# Designing a minibinder for a globin-sensor protein

The target is a globin-sensor domain-containing protein from Thermodesulfobacteriota.

Target sequence: MTIKPNDFDISNLDSEMAADRHCSNLLKQFHQQLLKEEIDTLEAGQLAHGADYFLRDFIIADRRQNIFKIDPVHIKQFAGHWYIIKNLEPNIKELATILQGVAVFYSYLLQLNCIEQTRHDQIISATAELNFYQQRIDQFWDICDDGYHAWRGACPLPSID

Starting binder sequence: MTIAERFLEIVEQYPMSSMEIKEMMIQAYEMLEAAGNDEELRKELKELIKEIKRILKERRAAQ

Predicted complex (target, then binder):
């Protein structure tokens, strides 16, 4: 499969559906590469599933962004906000597994020369901020009275409209 | 009848998923942010959020 990063640009529903299909195909290629590298079958599936969830449910479907053009703030929006409100029982063990899949996937994109080293390094650094994301999860359940505004403001998820 | 009491009637009459109920909690928090100085509405929204949290906890324990 020849990878053309501009095929993942989203400007309307049709291009969103196309980016989703392209991303699904790329994730299959990623999963197969992990198996060729002799990654344990269960672990390879977990890594691909974590990347799939972040890329297709959040980046493409919610943010309508090109997966090759994201920046570290998108990781923070996902892990520190969107994941917490969109999952019934958010927990750091599940989130860490998802973020490991994201990190390995963007390292795969670096190996394919589809992203720059600086962007890759910033994304990896953001996926590693697990103490911050743990605090976000704990604070969400401790919200009382008017505390939601402060919780939301500490790690905002802008509306796309 | 309060907003929380209306919510409880709806949840009893219609099958709502736990995620749908959590989404209602998020909307209630946003409404509370937007309520300004309407203390009666604020009080009702705080009670609604309390009841939603109770229901979500009960559903988790039943699984």
């Amino acid at each position: 499969m020849t990878i053309k990063p501009n095929d993942f640009d989203i400007s309307n529903l049709d291009s969103e559906m196309a980016a989703d299909r392209h991303c699904s195909n790329l994730l299959k290629q990623f999963h197969q590469q992990l198996l060729k590298e002799e990654i344990d079958t269960l672990e390879a599936g977990q890594l691909a599933h974590g990347a799939d969830y972040f890329l297709r449910d959040f980046i493409i479907a919610d943010r309508r962004q090109n997966i090759f053009k994201i920046d570290p703030v998108h990781i923070k929006q996902f892990a520190g906000h969107w994941y917490i409100i969109k999952n019934l029982e958010p927990n750091i063990k599940e989130l860490a597994t998802i973020l490991q899949g994201v990190a390995v996937f963007y390292s795969y994109l670096l190996q394919l020369n589809c992203i720059e080293q600086t962007r890759h390094d910033q994304i990896i650094s953001a996926t590693a901020e697990l103490n911050f994301y743990q605090q976000r999860i704990d604070q969400f359940w401790d919200i009382c009275d008017d505390g939601y505004h402060a919780w939301r403001g500490a790690c905002p998820l802008p509306s796309i409209d | 009848m309060t907003i929380a009491e209306r919510f409880l009637e709806i949840v009893e009459q219609y099958p709502m998923s736990s995620m749908e109920i959590k989404e209602m909690m998020i909307q209630a928090y946003e409404m509370l942010e937007a309520a300004g100085n309407d203390e009666e509405l604020r009080k009702e929204l705080k009670e609604l959020i309390k009841e939603i949290k109770r229901i979500l906890k009960e559903r988790r324990a039943a699984q």

All structures and binding outcomes described here are computational predictions, not experimental observations.

## The contact face of binder helix 2

Does K22A/Y29D make the binder stick better to the target? No, predicted binding is far worse, so the starting design remains the template, the best design so far on which each step builds.

Binder K22 hydrogen-bonds to the backbone of target I84 and N87 and lies against I85 and F140, while binder Y29 rests on target I143 and Y148. The variant cannot be placed reliably on the target, so its contacts are unknown. Alanine lacks lysine's reach and aspartate lacks tyrosine's ring, and either loss could matter.

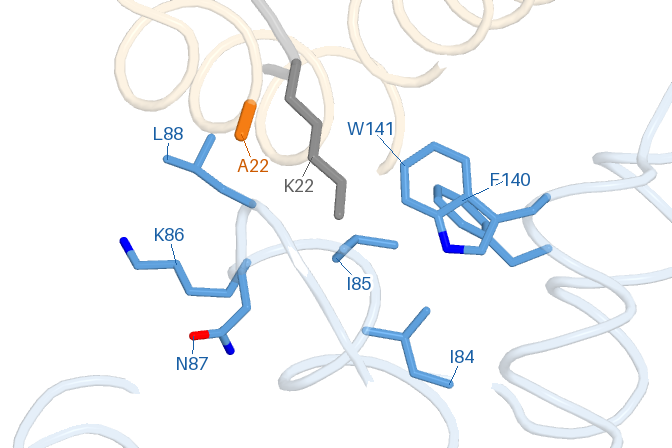
K22A near target I84, I85, N87 and F140, with the old side chain in gray, the new one in orange and target residues in blue. Each close-up shows one of several predicted models, with close polar atoms joined by dashes; only those that persist from model to model count as bonds in the text.

Would you expect M25L/Y29E to destabilise the complex? Yes, the complex is predicted to be less stable, and the template stays.

Binder M25 sits against target F140, whereas L25 only grazes F140 and W141. Binder E29 still meets target Y148 but loses I143. Both changes reduce contact with hydrophobic side chains, which may explain the decline.

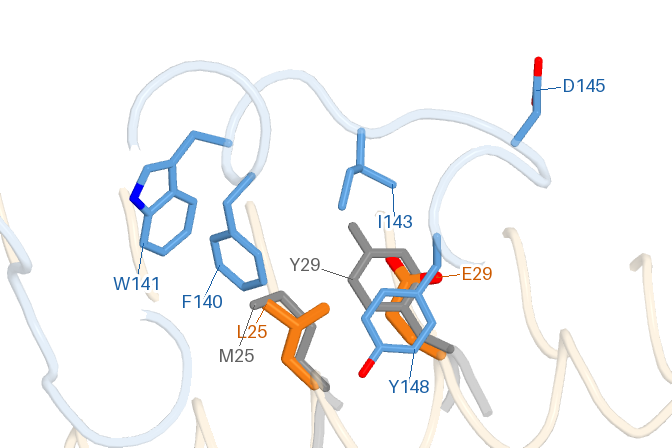
M25L/Y29E with target F140, W141, I143 and Y148.

Would skipping Y29W/E30Q mean missing a better binder? No, it is predicted to bind about the same, and neither change is kept.

Binder W29 preserves the contacts with target I143 and Y148 and adds F140. Binder residue 30 only brushes target Y148, as either glutamate or glutamine. Position 29 seems to tolerate another aromatic ring, though the extra contact brings this pair no evident gain.

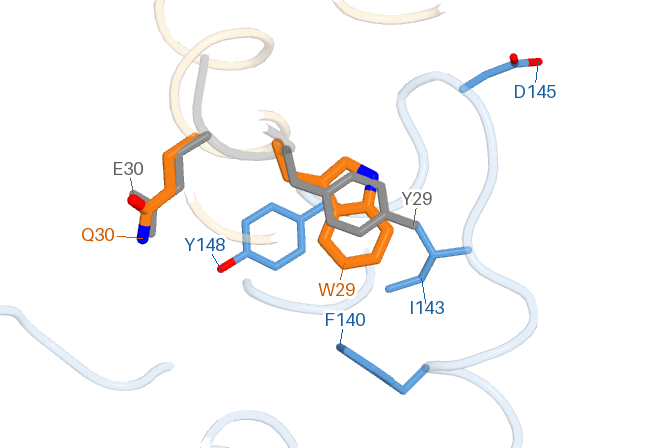
Y29W/E30Q with target F140, I143 and Y148.

## Binder helix 3 and the charged contacts

What consequence does I49T/R60F have for binding? Predicted binding becomes stronger, and both changes enter the template.

In binder helix 3, R60 lies against target E89. F60 keeps that contact and also reaches target L88 and W141, nonpolar partners that suit a phenyl ring. Target W141 additionally gains contact with binder K22 and a backbone hydrogen bond from binder K53. Binder residue 49 has no lasting target contact in either form, so R60F is the likelier contributor, but this step does not separate the two.

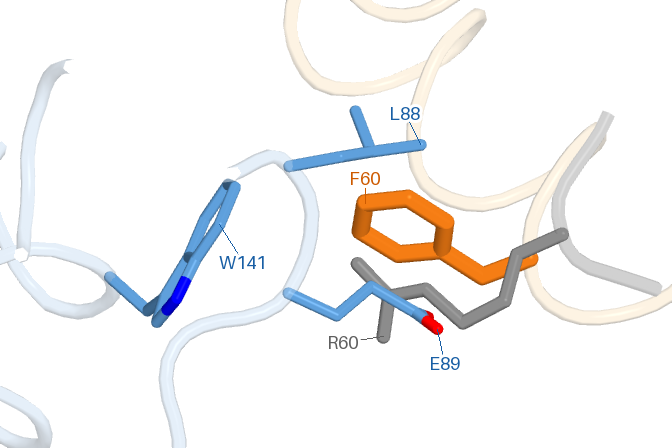
R60F with target L88, E89 and W141.

Does R42H/K46R give the binder a better hold on the target? No, modelled binding is worse, and the template is unchanged.

Binder R42 and K46, both in helix 3, form salt bridges with target D146. The shorter, usually neutral H42 hardly reaches D146. Binder R46 keeps lysine's contact with target D145 but loses the salt bridge despite remaining positive. The placement of a charge appears to matter along with its sign.

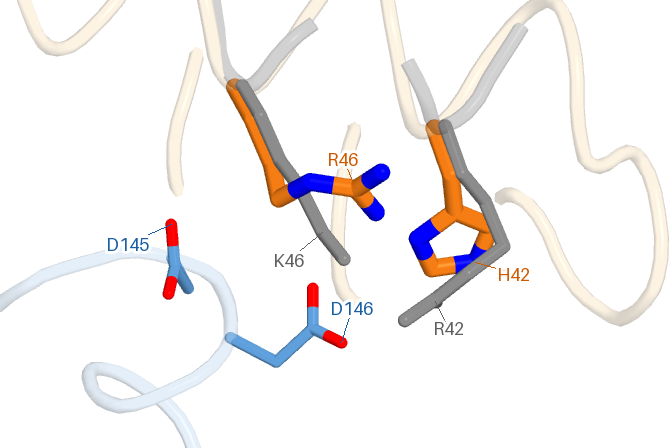
R42H/K46R with target D145 and D146.

Is E33K/R42E likely to destabilise the complex? Yes, the predicted loss of stability is large, and the pair is set aside.

In helix 2, binder E33 touches target Y148, hydrogen-bonds to H149 and forms a salt bridge with R152. Binder R42 pairs with target D146. No dependable bound arrangement emerges for the variant, but in the template's geometry each reversal would bring like charges together, making repulsion a plausible cause.

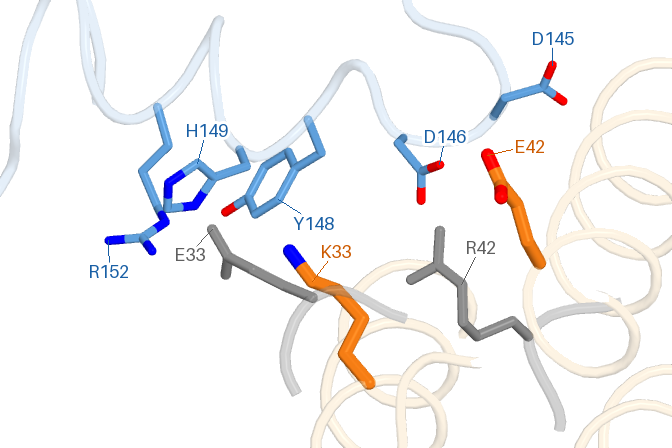
E33K/R42E laid onto the template's pose, with target D146, Y148, H149 and R152.

Would leaving out I26Y/F60Y cost us a better binder? No, predicted binding declines, so the template keeps I26 and F60.

Binder I26, in helix 2, nestles against target I85 and F140. Y26 retains I85 and hydrogen-bonds to target H81, but loses F140. Binder Y60 keeps the phenylalanine's partners and adds a hydrogen bond to the backbone of target L88. Elsewhere, binder Y29 gains target F140 and binder E30 gains polar links to target Y148 and R152, while binder K22 loses target F140 and W141. New hydrogen bonds must replace bonds to water, so they may not repay the disturbed packing.

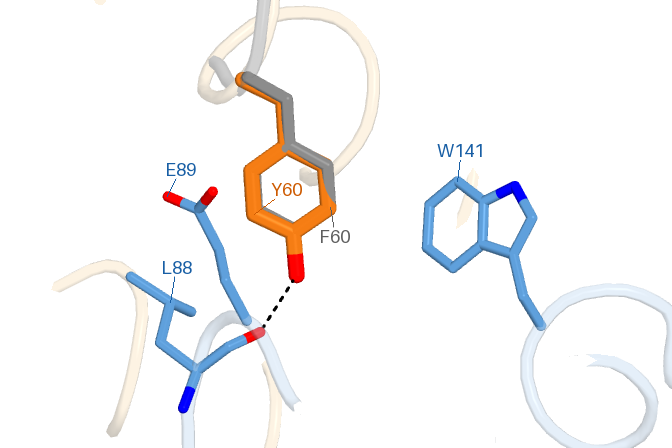
F60Y with target L88, E89 and W141.

What does F60W alone do to binding? Computed binding becomes weaker, and F60 stays.

Binder W60 still touches target E89 and W141 and adds a hydrogen bond to E89, but it loses L88. The smaller phenyl ring probably fits this patch better.

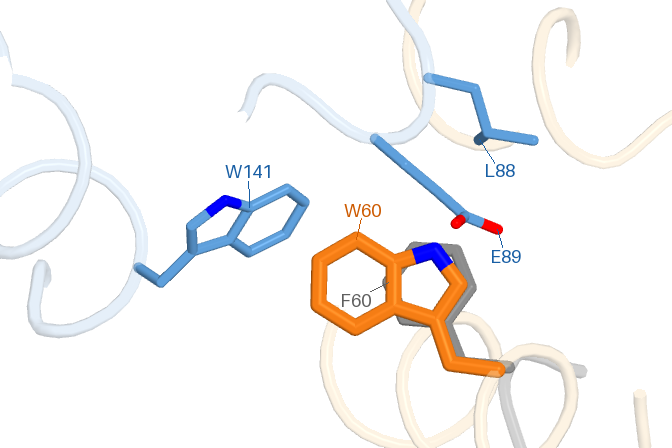
F60W with target L88, E89 and W141.

## Binder loops and the target's acidic patch

Does M16I help the binder stick to the target? Yes, it improves predicted binding and joins the template.

Binder residue 16 lies in a loop and makes no persistent target contact before or after, so the contacts do not explain the gain. A β-branched side chain might restrict the loop's motion, but that is conjecture.

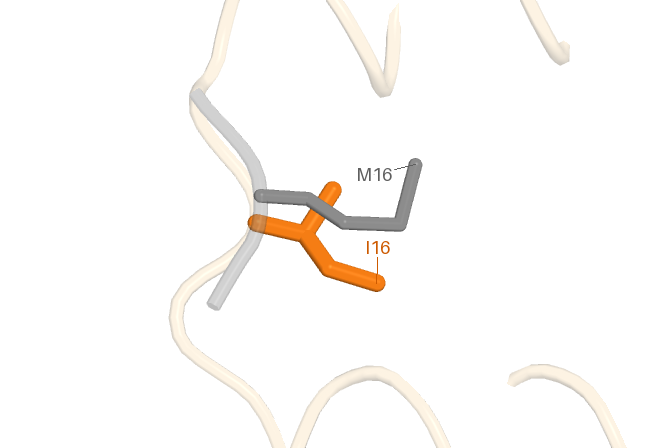
M16I, with no target residue close enough to be drawn.

Would you expect R42L to make the complex less stable? Yes, the modelled complex is destabilised, and the template retains R42.

Leucine cannot reproduce the salt bridge from binder R42 to target D146 and finds no other steady partner. This single change supports the inference that the bridge is useful, in line with the earlier pairs containing histidine or glutamate here.

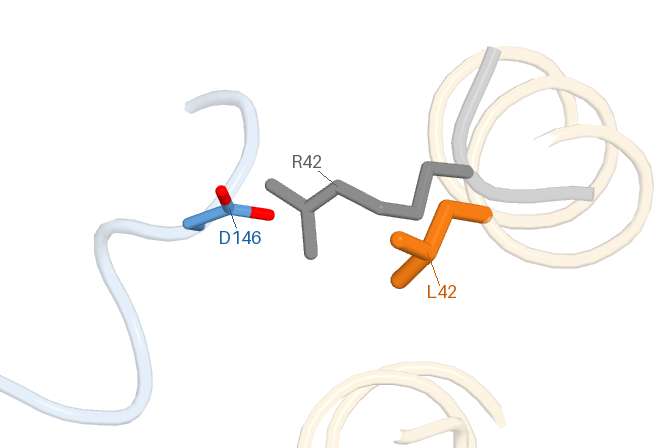
R42L with target D146.

Would passing over L32K mean missing a better binder? No, predicted binding falls steeply, and the change is dropped.

Binder L32, in helix 2, only skims target D145 and D146. K32 hydrogen-bonds to the D145 backbone and forms a salt bridge with D146. However, binder K46 switches its salt bridge from D146 to D145 and loses its packing there, while binder E33 shifts its hydrogen bond from the side chain of target H149 to its backbone. The new lysine may be disrupting an arrangement that already serves this acidic patch.

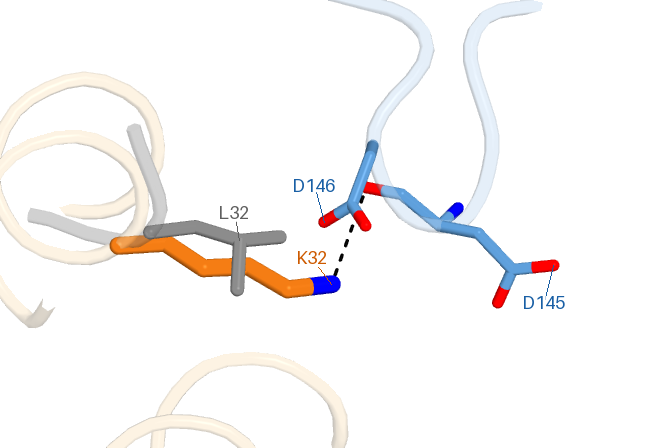
L32K with target D145 and D146.

How does I26M/Q63Y affect binding? Binding is predicted to weaken, so neither change carries forward.

Binder M26 keeps target I85 and F140 and also reaches Y148. At the binder's C-terminus, Q63 hydrogen-bonds to target E89, whereas Y63 has no stable partner. The cost could come from that lost bond, from methionine's greater flexibility, or from both.

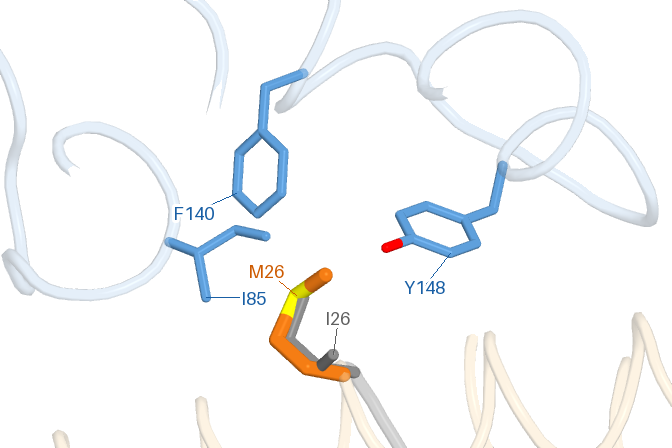
I26M with target I85, F140 and Y148.

## Around target W141 and Y148

Does L56A make the binder hold on more tightly? No, predicted binding is much worse, and L56 stays.

This position in binder helix 3 touches target W141 as either residue, but alanine offers far less nonpolar surface. Binder K22 also loses target L88 and W141, and binder K46 no longer rests on target D145. Leucine's bulk may support the fit well beyond its own contact.

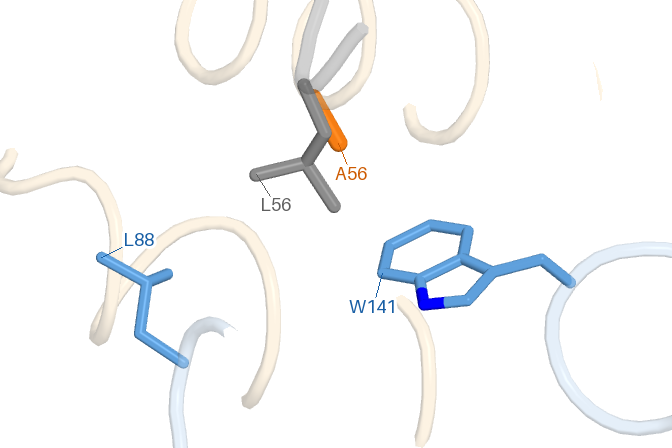
L56A with target L88 and W141.

Should we expect L56W/F60N to destabilise the complex? Yes, computed stability drops sharply, and the template stands.

Binder W56 touches target F140 as well as W141, but binder N60 keeps only W141, giving up target L88 and E89. Target W141 gains binder K57 while losing binder K22 and M25, and K22 also leaves target L88. Crowding by tryptophan and removal of the phenyl ring are both plausible causes.

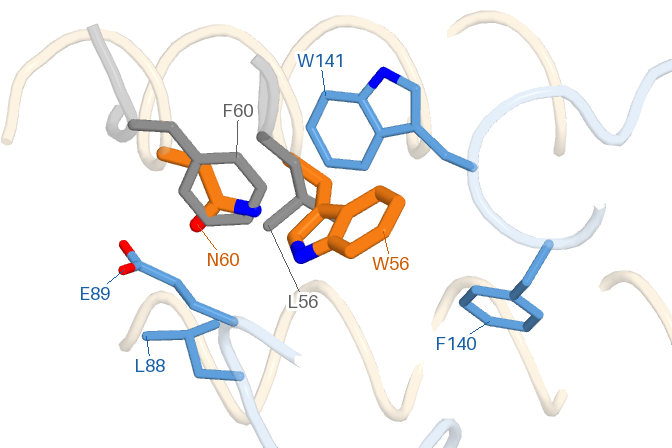
L56W/F60N with target L88, E89, F140 and W141.

Would omitting E33D mean overlooking a better binder? No, modelled binding declines, and E33 is retained.

Binder D33 still touches target H149 and keeps the salt bridge with R152, but loses the hydrogen bond to H149 and the contact with Y148. The charge is unchanged, so glutamate's extra methylene probably supplies useful reach.

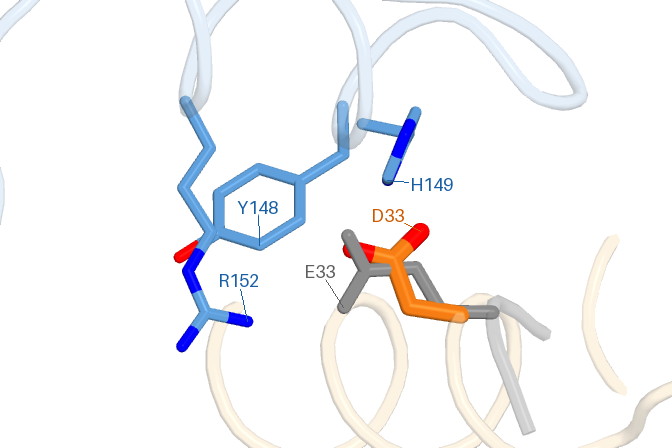
E33D with target Y148, H149 and R152.

What consequence does Y29L/E33L have for binding? Predicted binding becomes far weaker, and the pair is not adopted.

Binder L29 keeps target Y148 but loses I143. Binder L33 merely rests on target H149, without glutamate's hydrogen bond, salt bridge or Y148 contact. Binder K53 also loses its bond to the backbone of target W141. Binder E30 picks up polar links to target Y148 and R152, but these apparently cannot compensate.

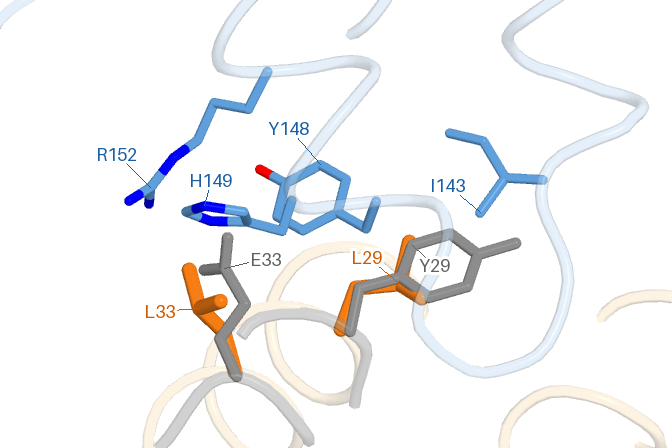
Y29L/E33L with target I143, Y148, H149 and R152.

Does M25R/K57A make the binder stick better? Yes, predicted binding improves, and both changes enter the template.

Binder M25 lies against target F140 and W141. R25 still leans on W141 and hydrogen-bonds to the backbone of target F140, W141 and I143, a role suited to arginine's long reach and donor-rich tip. In helix 3, binder A57 meets target W141, where K57 had no regular contact. Binder Y29 gains a bond to the backbone of target I143 as binder K53 loses its own, and K53 gains packing against target W141 as binder K22 gives it up. Either change, or both, could account for the improvement.

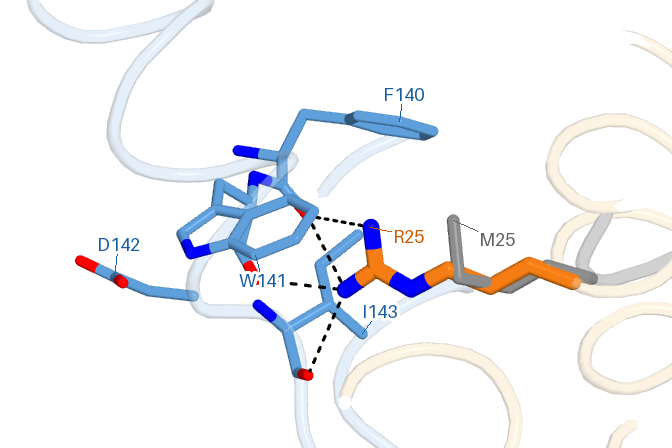
M25R with target F140, W141, D142 and I143.

## The whole interface

The best design overall carries M16I/M25R/I49T/K57A/R60F. It is predicted to bind far better than the starting design, and its interface is modelled with confidence.

Final binder sequence: MTIAERFLEIVEQYPISSMEIKEMRIQAYEMLEAAGNDEELRKELKELTKEIKRILAERFAAQ

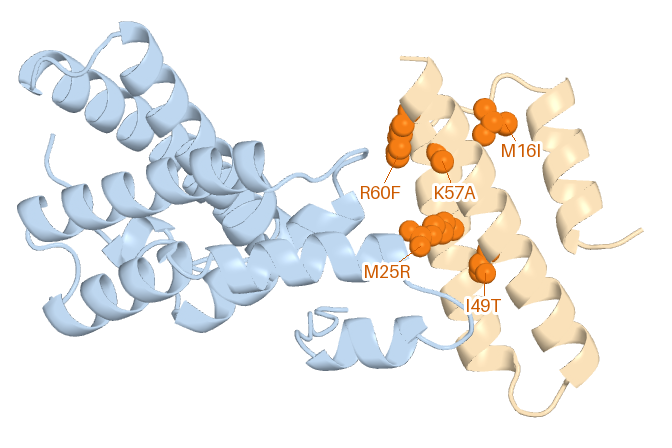
The final complex, with the target in pale blue, the binder in pale orange and side chains that differ from the start as orange spheres.

The predictions favor closely fitted nonpolar side chains around target L88 and W141: phenylalanine at binder position 60 and leucine at 56. They also favor arginine at binder position 25, donating hydrogen bonds to the target backbone, together with alanine at 57. Isoleucine is preferred at binder position 16, away from direct contact.

Along binder helix 2, the favored design keeps K22 for the backbone of target I84 and N87, I26 for target I85 and F140, and an aromatic residue at 29 for target I143 and Y148, although these preferences rest on paired changes. At the charged edge, it keeps the full length of binder E33 for target H149 and R152, and binder R42 and K46 opposite target D146.

The predictions argue against removing or reversing the charges at binder positions 33 and 42, adding lysine at 32, shrinking L56 or enlarging F60. On this target, a new hydrogen bond or salt bridge is best judged together with the contacts it displaces.